Mutations in a minibinder against a Faecalibacterium HEPN domain-containing protein

The binder covers a patch of β-strands and adjoining loops on the pEK499-p136 HEPN domain-containing protein from Faecalibacterium, a surface of mixed acidic, aliphatic and aromatic side chains. The 69-residue binder meets it with its first helix and with a loop and short strand that follow its second helix. All structures here are computer models, and the binding outcomes are predicted from them, not measured.

Target sequence: MPNNKSTLEQILCEIQRCLDNELYLAALGLSLTIPDICGKAEYPRAGNTTRYINWYNQFVLIKYKPNGAESPYSADMPYLSGEVIYNLRNAFLHSGNPNITKDKIKNERCKIDKFQLKLGQELLGDTSCVCYGANWIICEREYEVNVRLLCMRLCEAAQEYYLANKEKFDFFDYSIVYEDKKKEV

Starting binder sequence: SEETIKFLKKLHREAKKFARKSKEELNKLLREGASDEEYNEVLDKYKEYQEEMAEIYEENGAPRPPIQI

Modelled complex:
């Protein structure tokens, strides 16, 4: 029942309803707010950029960053770093433009030259590649995000974080009243 | 040389096409509930192709493999 859930949990349920109804851009928009919310809970005195990226890097990045020598792929492969996801958040939520701007990514290792969102019921993970030129100088990094998977991973991390850190969410716990609850009272 | 660079770029583009086609087939098998054996046959063919491409890249000094699905 929605009334038994915190504000955060209600947002997570809303994202899942969006995914269930194949509303992937809506789900993405809500999901990209998760590190804003959870970052403020974990790093309440840090600036917006720092807390967003640090929370994502601490709780979500493990799902995306290659595991060094255990990876079967090039060490230069792109991945969905905190800087990339923060750039996407800014582009999408502030201008409605899902295209990231690599010039705003300070860490050269994290820059992505061609970035795409894959919408739909994609069952497999993200697609990525690195293109080399002469002397194996990196020419281009390409990354295609499975949006459904990203939304699910952000929600899972937020749920786990919330359950372990409920006391940190007093700043984000305000009432939401659903119309259908009025009939029951 | 410029000719070598053109060759490697074309090879990379062809490898990307093969990887995307392989991913589409693997997704289809998952949606249809195919057996692990049927899925792994397609995955193993993709890995074989990746090894062939990696050998060509390595002969030209490239890291292995530069394309992930």
């Amino acid at each position: 029942m929605p009334n038994n859930k915190s504000t955060l949990e209600q947002i997570l349920c809303e994202i899942q309803r969006c995914l269930d109804n194949e509303l992937y851009l809506a789900a993405l928009g809500l999901s990209l707010t998760i590190p804003d919310i959870c970052g403020k809970a974990e790093y309440p005195r840090a600036g917006n950029t720092t807390r967003y990226i640090n929370w994502y890097n601490q709780f979500v990045l493990i799902k995306y960053k290659p595991n060094g020598a255990e990876s079967p792929y090039s060490a230069d492969m792109p991945y969905l770093s905190g800087e990339v996801i923060y750039n996407l958040r800014n582009a999408f939520l502030h201008s409605g433009n899902p295209n990231i701007t690599k010039d705003k990514i300070k860490n050269e290792r994290c820059k992505i030259d061609k970035f795409q969102l894959k919408l739909g019921q994609e069952l497999l993970g993200d697609t990525s590649c690195v293109c080399y030129g002469a002397n194996w100088i990196i020419c281009e990094r390409e990354y295609e995000v499975n949006v459904r998977l990203l939304c699910m991973r952000l929600c899972e991390a937020a749920q786990e974080y919330y359950l372990a850190n409920k006391e940190k969410f007093d700043f984000f716990d305000y009432s939401i009243v659903y119309e259908d609850k009025k009939k029951e009272v | 040389s410029e000719e070598t660079i053109k060759f490697l770029k074309k090879l990379h583009r062809e490898a990307k096409k093969f990887a995307r086609k392989s991913k589409e087939e693997l997704n289809k098998l998952l949606r249809e509930g195919a057996s692990d054996e049927e899925y792994n046959e397609v995955l193993d063919k993709y890995k074989e192709y990746q090894e062939e491409m990696a050998e060509i890249y390595e002969e030209n000094g490239a890291p292995r493999p530069p394309i992930q699905i």

Each trial mutates the parent, the best design so far.

Trial 1. Mutating histidine 12 to glutamate and isoleucine 67 to methionine is a large downgrade to predicted binding. In the parent, His12 in the first helix rests on target Cys129 and Cys131, and Ile67 in the strand also meets Cys129. The variant has no reliable modelled placement. Disturbing this nonpolar patch may be responsible, but the mutations cannot be separated, and both are discarded.

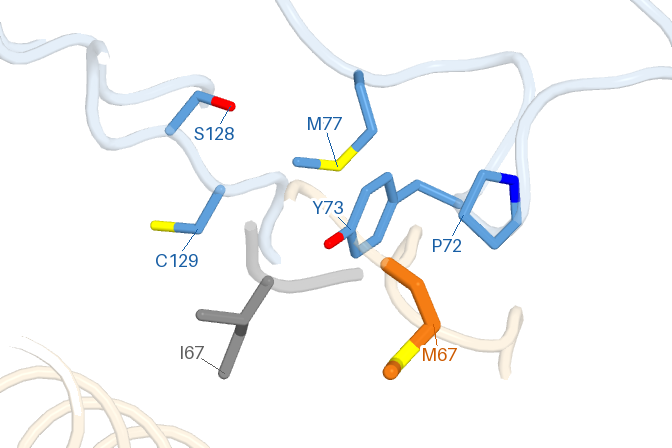
Isoleucine 67 to methionine, overlaid on the parent's pose near target Tyr73, Met77 and Cys129, with the old side chain gray, the new one orange and target residues blue. Only one of the repeated predictions is pictured each time, with dashes for its possible hydrogen bonds; some don't hold up in repeat predictions, and the text doesn't count them.

Trial 2. The binder carrying isoleucine 5 to asparagine outperforms the parent in predicted binding. Ile5, early in the first helix, lies against target Ala134, whereas Asn5 hydrogen bonds to that residue's backbone. An amide plausibly suits a loop with available backbone groups. Binder Leu8 also gains contact with target Gly133, and binder Lys23 bonds to the backbone of target Asp126. This variant becomes the parent.

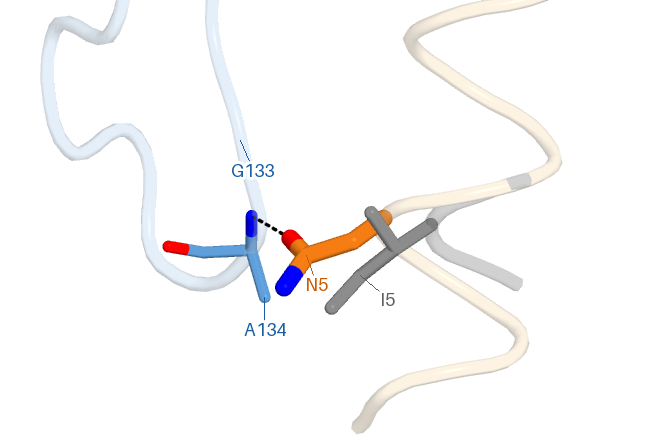
Isoleucine 5 to asparagine, with target Gly133 and Ala134.

Trial 3. With serine 1 to alanine and lysine 23 to threonine in place, predicted binding falls sharply. The terminal Ser1 only grazes target Ala134. Lys23, in the first helix, forms a salt bridge with target Glu122, lies against Leu124, and hydrogen bonds to Thr127 and the backbone of Gly125 and Asp126. The variant cannot be placed with confidence. Threonine lacks lysine's reach and charge, making it the likelier cause, though it is not tested alone. Neither mutation is kept.

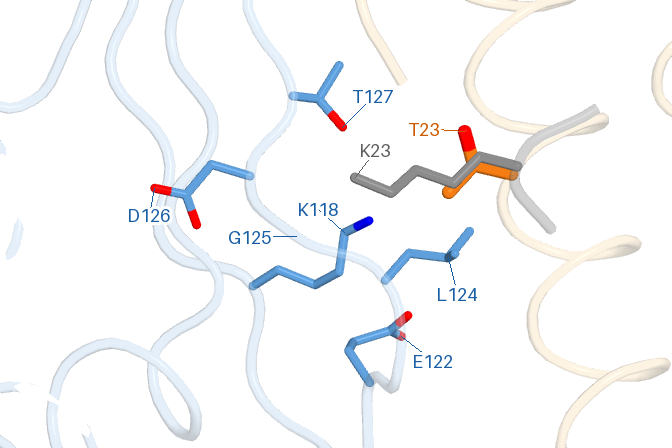
Lysine 23 to threonine, with target Glu122, Leu124, Gly125, Asp126 and Thr127.

Trial 4. Consider asparagine 27 to arginine, which lowers predicted affinity relative to the parent. Asn27, a helical turn beyond Lys23, hydrogen bonds to target Glu122 and the backbone of Leu123 and Leu124. Arg27 makes a salt bridge with Glu122 and still touches Leu124, but gives up the backbone bonds and brings positive charge near target Lys118. Binder Lys16 and Lys23 also lose their respective contacts with target Cys129 and Asp126. The salt bridge apparently cannot offset these costs, and Asn27 stays.

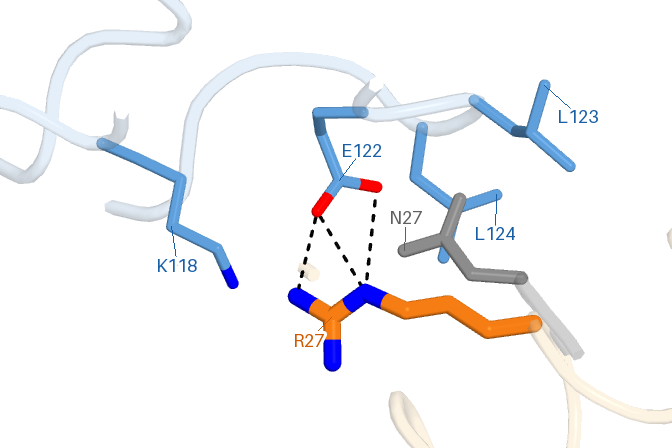
Asparagine 27 to arginine, with target Lys118, Glu122, Leu123 and Leu124.

Trial 5. If the binder's loop undergoes alanine 62 to glutamate and arginine 64 to tyrosine, the complex is expected to form less readily. Glu62 contacts target Trp136, as Ala62 does. Arg64 bonds to the backbone of target Ala69 and Ser71 and lies along Pro72 and Tyr73, while Tyr64 finds no lasting partner. The contacts of binder Asn5 and Leu8 with target Ala134 and Gly133 also disappear. Losing arginine's hydrogen bonds may matter, but glutamate could contribute too. The parent is retained.

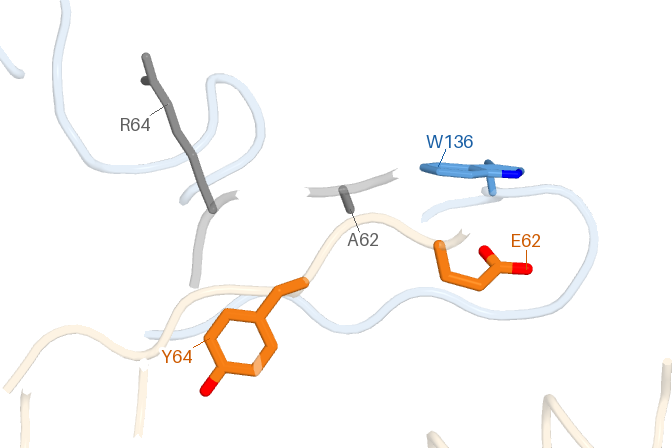
Arginine 64 to tyrosine and alanine 62 to glutamate, with the parent overlaid on the new pose beside target Trp136.

Trial 6. Mutating leucine 8 to isoleucine and isoleucine 67 to tryptophan amounts to a downgrade in computed binding. In the first helix, position 8 exchanges target Gly133 for Trp136. In the strand, packing against target Cys129 gives way to glancing contacts with Tyr73, Met77, Ser128 and Cys129, although binder His12 gains a hydrogen bond to the backbone of target Val130. The bulky indole may fit poorly, but neither mutation is isolated, and both are dropped.

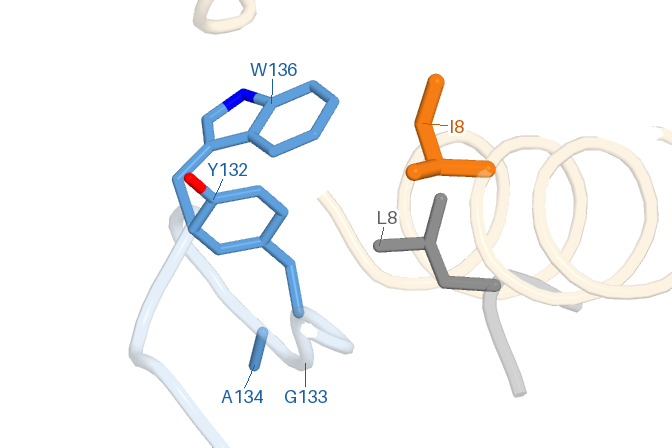
Leucine 8 to isoleucine, with target Tyr132, Gly133, Ala134 and Trp136.

Trial 7. A binder bearing histidine 12 to phenylalanine roughly matches the parent in predicted binding. Phe12 keeps histidine's contacts with target Cys129 and Cys131 and adds Val130. Either flat ring seems able to cover this stretch of strand. His12 is retained.

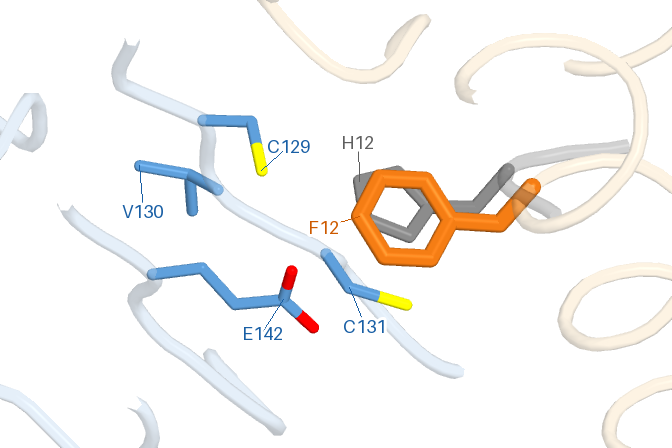
Histidine 12 to phenylalanine, with target Cys129, Val130, Cys131 and Glu142.

Trial 8. With isoleucine 69 to threonine in place, predicted binding drops steeply. The C-terminal Ile69 merely brushes target Asp126 and Thr127, yet the variant yields no dependable model of the complex. Such light contacts do not explain the loss. The parent stands.

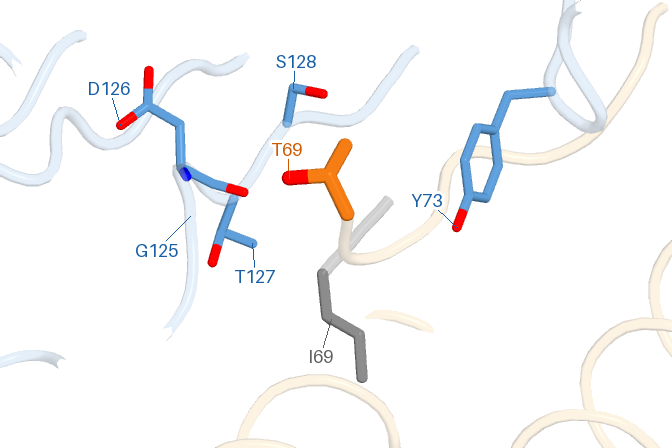
Isoleucine 69 to threonine, overlaid on the parent's pose near target Asp126, Thr127 and Ser128.

Trial 9. Consider glycine 61 to arginine, for which predicted affinity is greatly lowered. Gly61 follows the second helix and only skims target Trp136, and the variant's position on the target is uncertain. Glycine permits backbone angles unfavorable to other residues, so arginine may distort the turn into the loop. Gly61 stays.

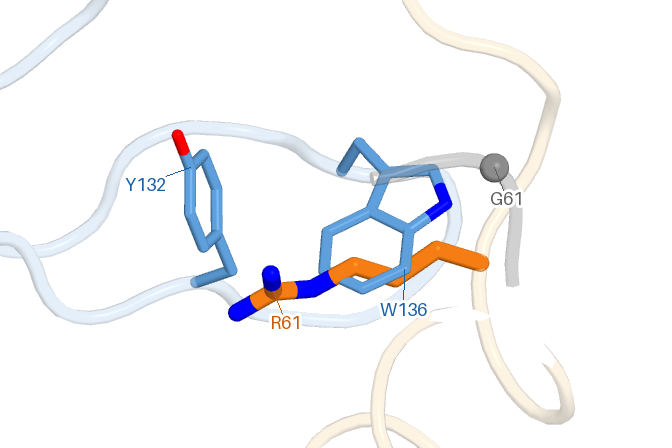
Glycine 61 to arginine, overlaid on the parent's pose near target Tyr132 and Trp136.

Trial 10. If asparagine 27 is mutated to leucine, the complex is predicted to form far less readily. Leucine is similar in size, but its side chain cannot reproduce the hydrogen bonds to target Glu122 and the backbone of Leu123 and Leu124. No trustworthy placement emerges. Together with the milder loss for arginine, which still engages Glu122, this suggests that the position needs polar contacts. The mutation is discarded.

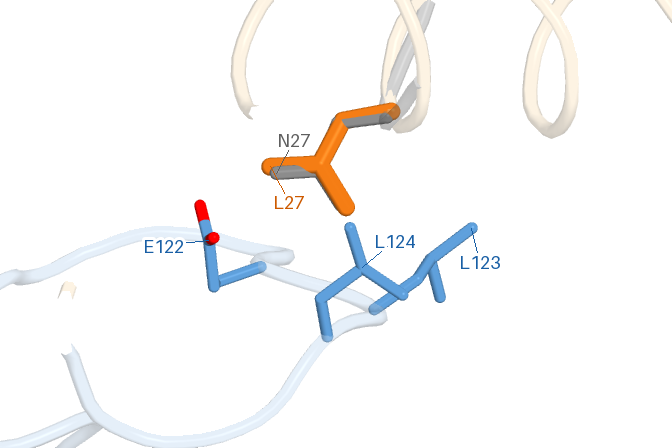
Asparagine 27 to leucine, overlaid on the parent's pose near target Glu122, Leu123 and Leu124.

Trial 11. Proline 66 to glycine is a large upgrade to predicted binding. Pro66, in the binder's strand, pairs backbone to backbone with target Val130 and presses against Val130 and Tyr132. Gly66 keeps only the backbone pairing. Elsewhere, binder Lys16 gains a salt bridge with target Glu140, Asn27 packs against target Glu122, and Pro63 reaches target Tyr73. Removing the rigid ring frees a backbone NH and may let the binder settle more favorably. This variant becomes the parent.

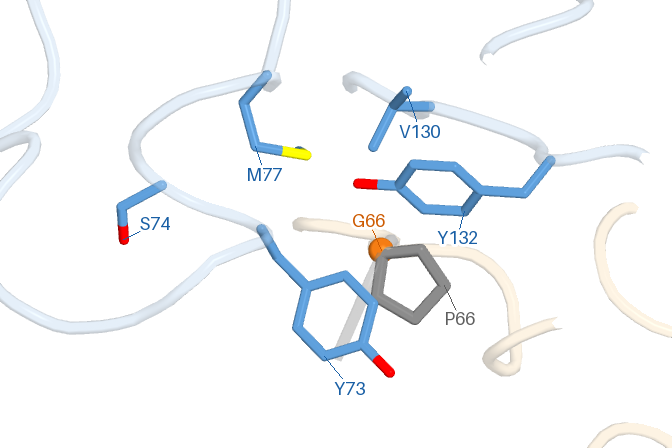
Proline 66 to glycine, with target Tyr73, Val130 and Tyr132.

Trial 12. Carrying glutamine 68 to asparagine, the binder performs about as well as the parent in predicted binding. Both strand residues hydrogen bond to target Ser128 backbone to backbone, which probably explains why a shorter side chain matters little. The parent is unchanged.

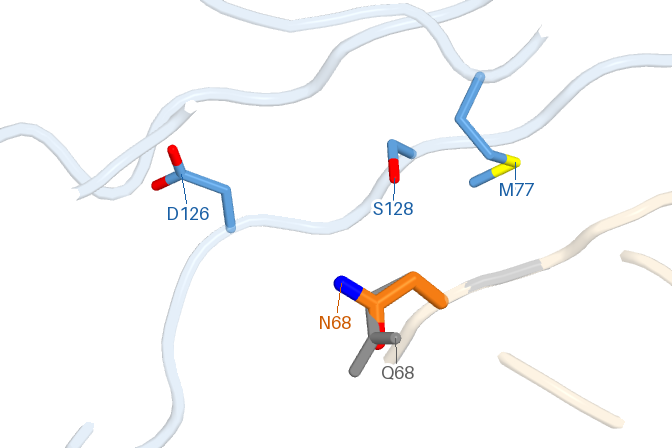
Glutamine 68 to asparagine, with target Met77, Asp126 and Ser128.

Trial 13. With lysine 47 to tyrosine in place, predicted binding stays about level. Neither residue at this site in the second helix makes a persistent target contact. Binder Pro63 loses its contact with target Tyr73 at no evident cost. Lys47 is retained.

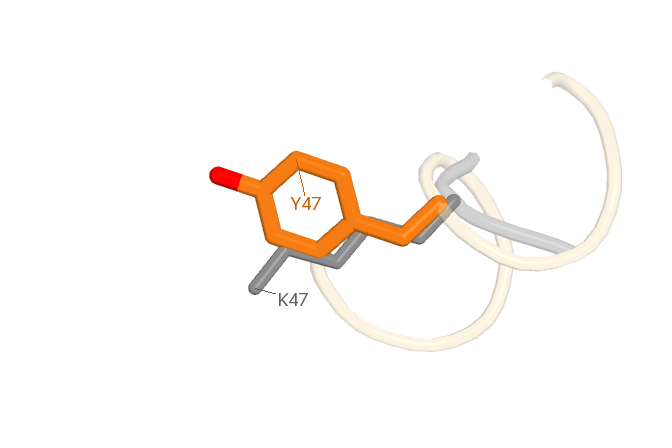
Lysine 47 to tyrosine, with no target residue close enough to be drawn.

Trial 14. Consider arginine 64 to lysine, which neither raises nor lowers predicted affinity appreciably. The loop keeps its backbone hydrogen bond to target Tyr73, although positions 63 and 64 no longer pack against that residue. Either long, basic side chain appears acceptable. Arg64 stays.

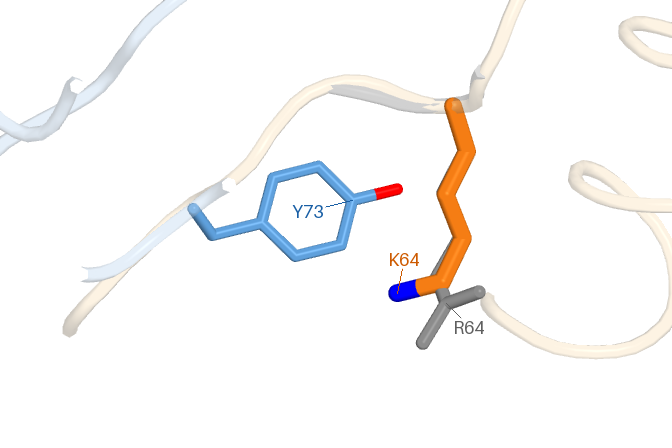
Arginine 64 to lysine, with target Tyr73.

Trial 15. If the binder undergoes proline 63 to lysine and glutamine 68 to asparagine, the complex is expected to form more readily. Like proline, Lys63 in the loop lies against target Tyr73, Tyr132 and Trp136, but it adds a salt bridge with Asp76. Asn68 preserves the pairing with target Ser128. Binder Arg64 gains a hydrogen bond to target Tyr73, while binder Leu26 leaves target Leu124. Since Asn68 alone is neutral in the same parent, Lys63 probably supplies the gain. Both mutations are kept.

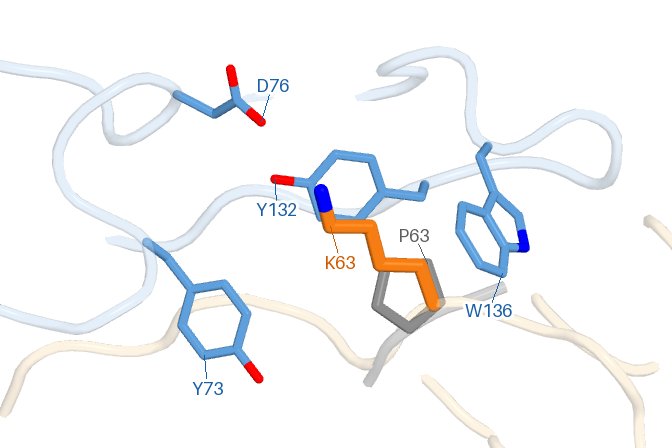
Proline 63 to lysine, with target Tyr73, Asp76, Tyr132 and Trp136.

The best design is that of trial 15, which carries Asn5, Lys63, Gly66 and Asn68. Its interface is modelled with confidence, and its predicted binding is far better than that of the starting binder.

Final binder sequence: SEETNKFLKKLHREAKKFARKSKEELNKLLREGASDEEYNEVLDKYKEYQEEMAEIYEENGAKRPGINI

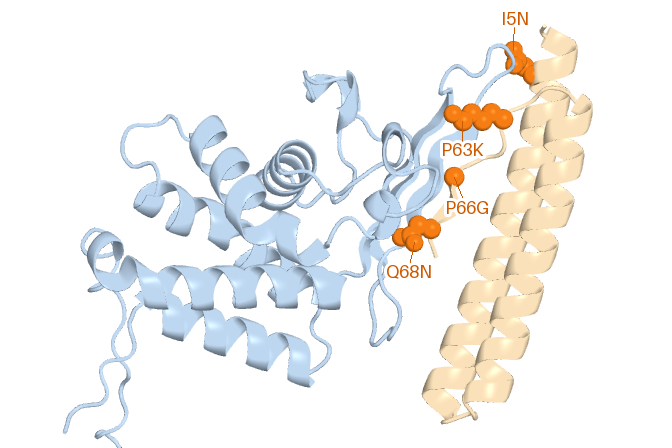
The final complex, with the target pale blue, the binder pale orange and side chains that differ from the start as orange spheres.

Against this target, the predictions favor a first helix that pairs polar side chains with exposed backbone: Asn5 at target Ala134, and Lys23 and Asn27 at the loop beginning with target Glu122. A ring at binder position 12 covers the target cysteines, and binder Leu30 covers target Leu123 and Leu124. Binder Lys16 and Arg20 meet the acidic patch of target Glu140, Glu142 and Glu144, although they and Leu30 are not varied here.

In the binder's loop and strand, the predictions favor glycine at 61 and 66, backbone pairing with target Val130 and Ser128, and a lysine at 63 that crosses the target's aromatic residues to reach Asp76. Position 64 accepts arginine or lysine, and position 68 either amide. The models disfavor proline at 66, arginine or leucine at 27, arginine at 61 and threonine at 69. Replacing Lys23 or Ile67, or introducing glutamate at 12 or 62, tyrosine at 64 or isoleucine at 8, also warrants caution, though that evidence comes only from paired mutations.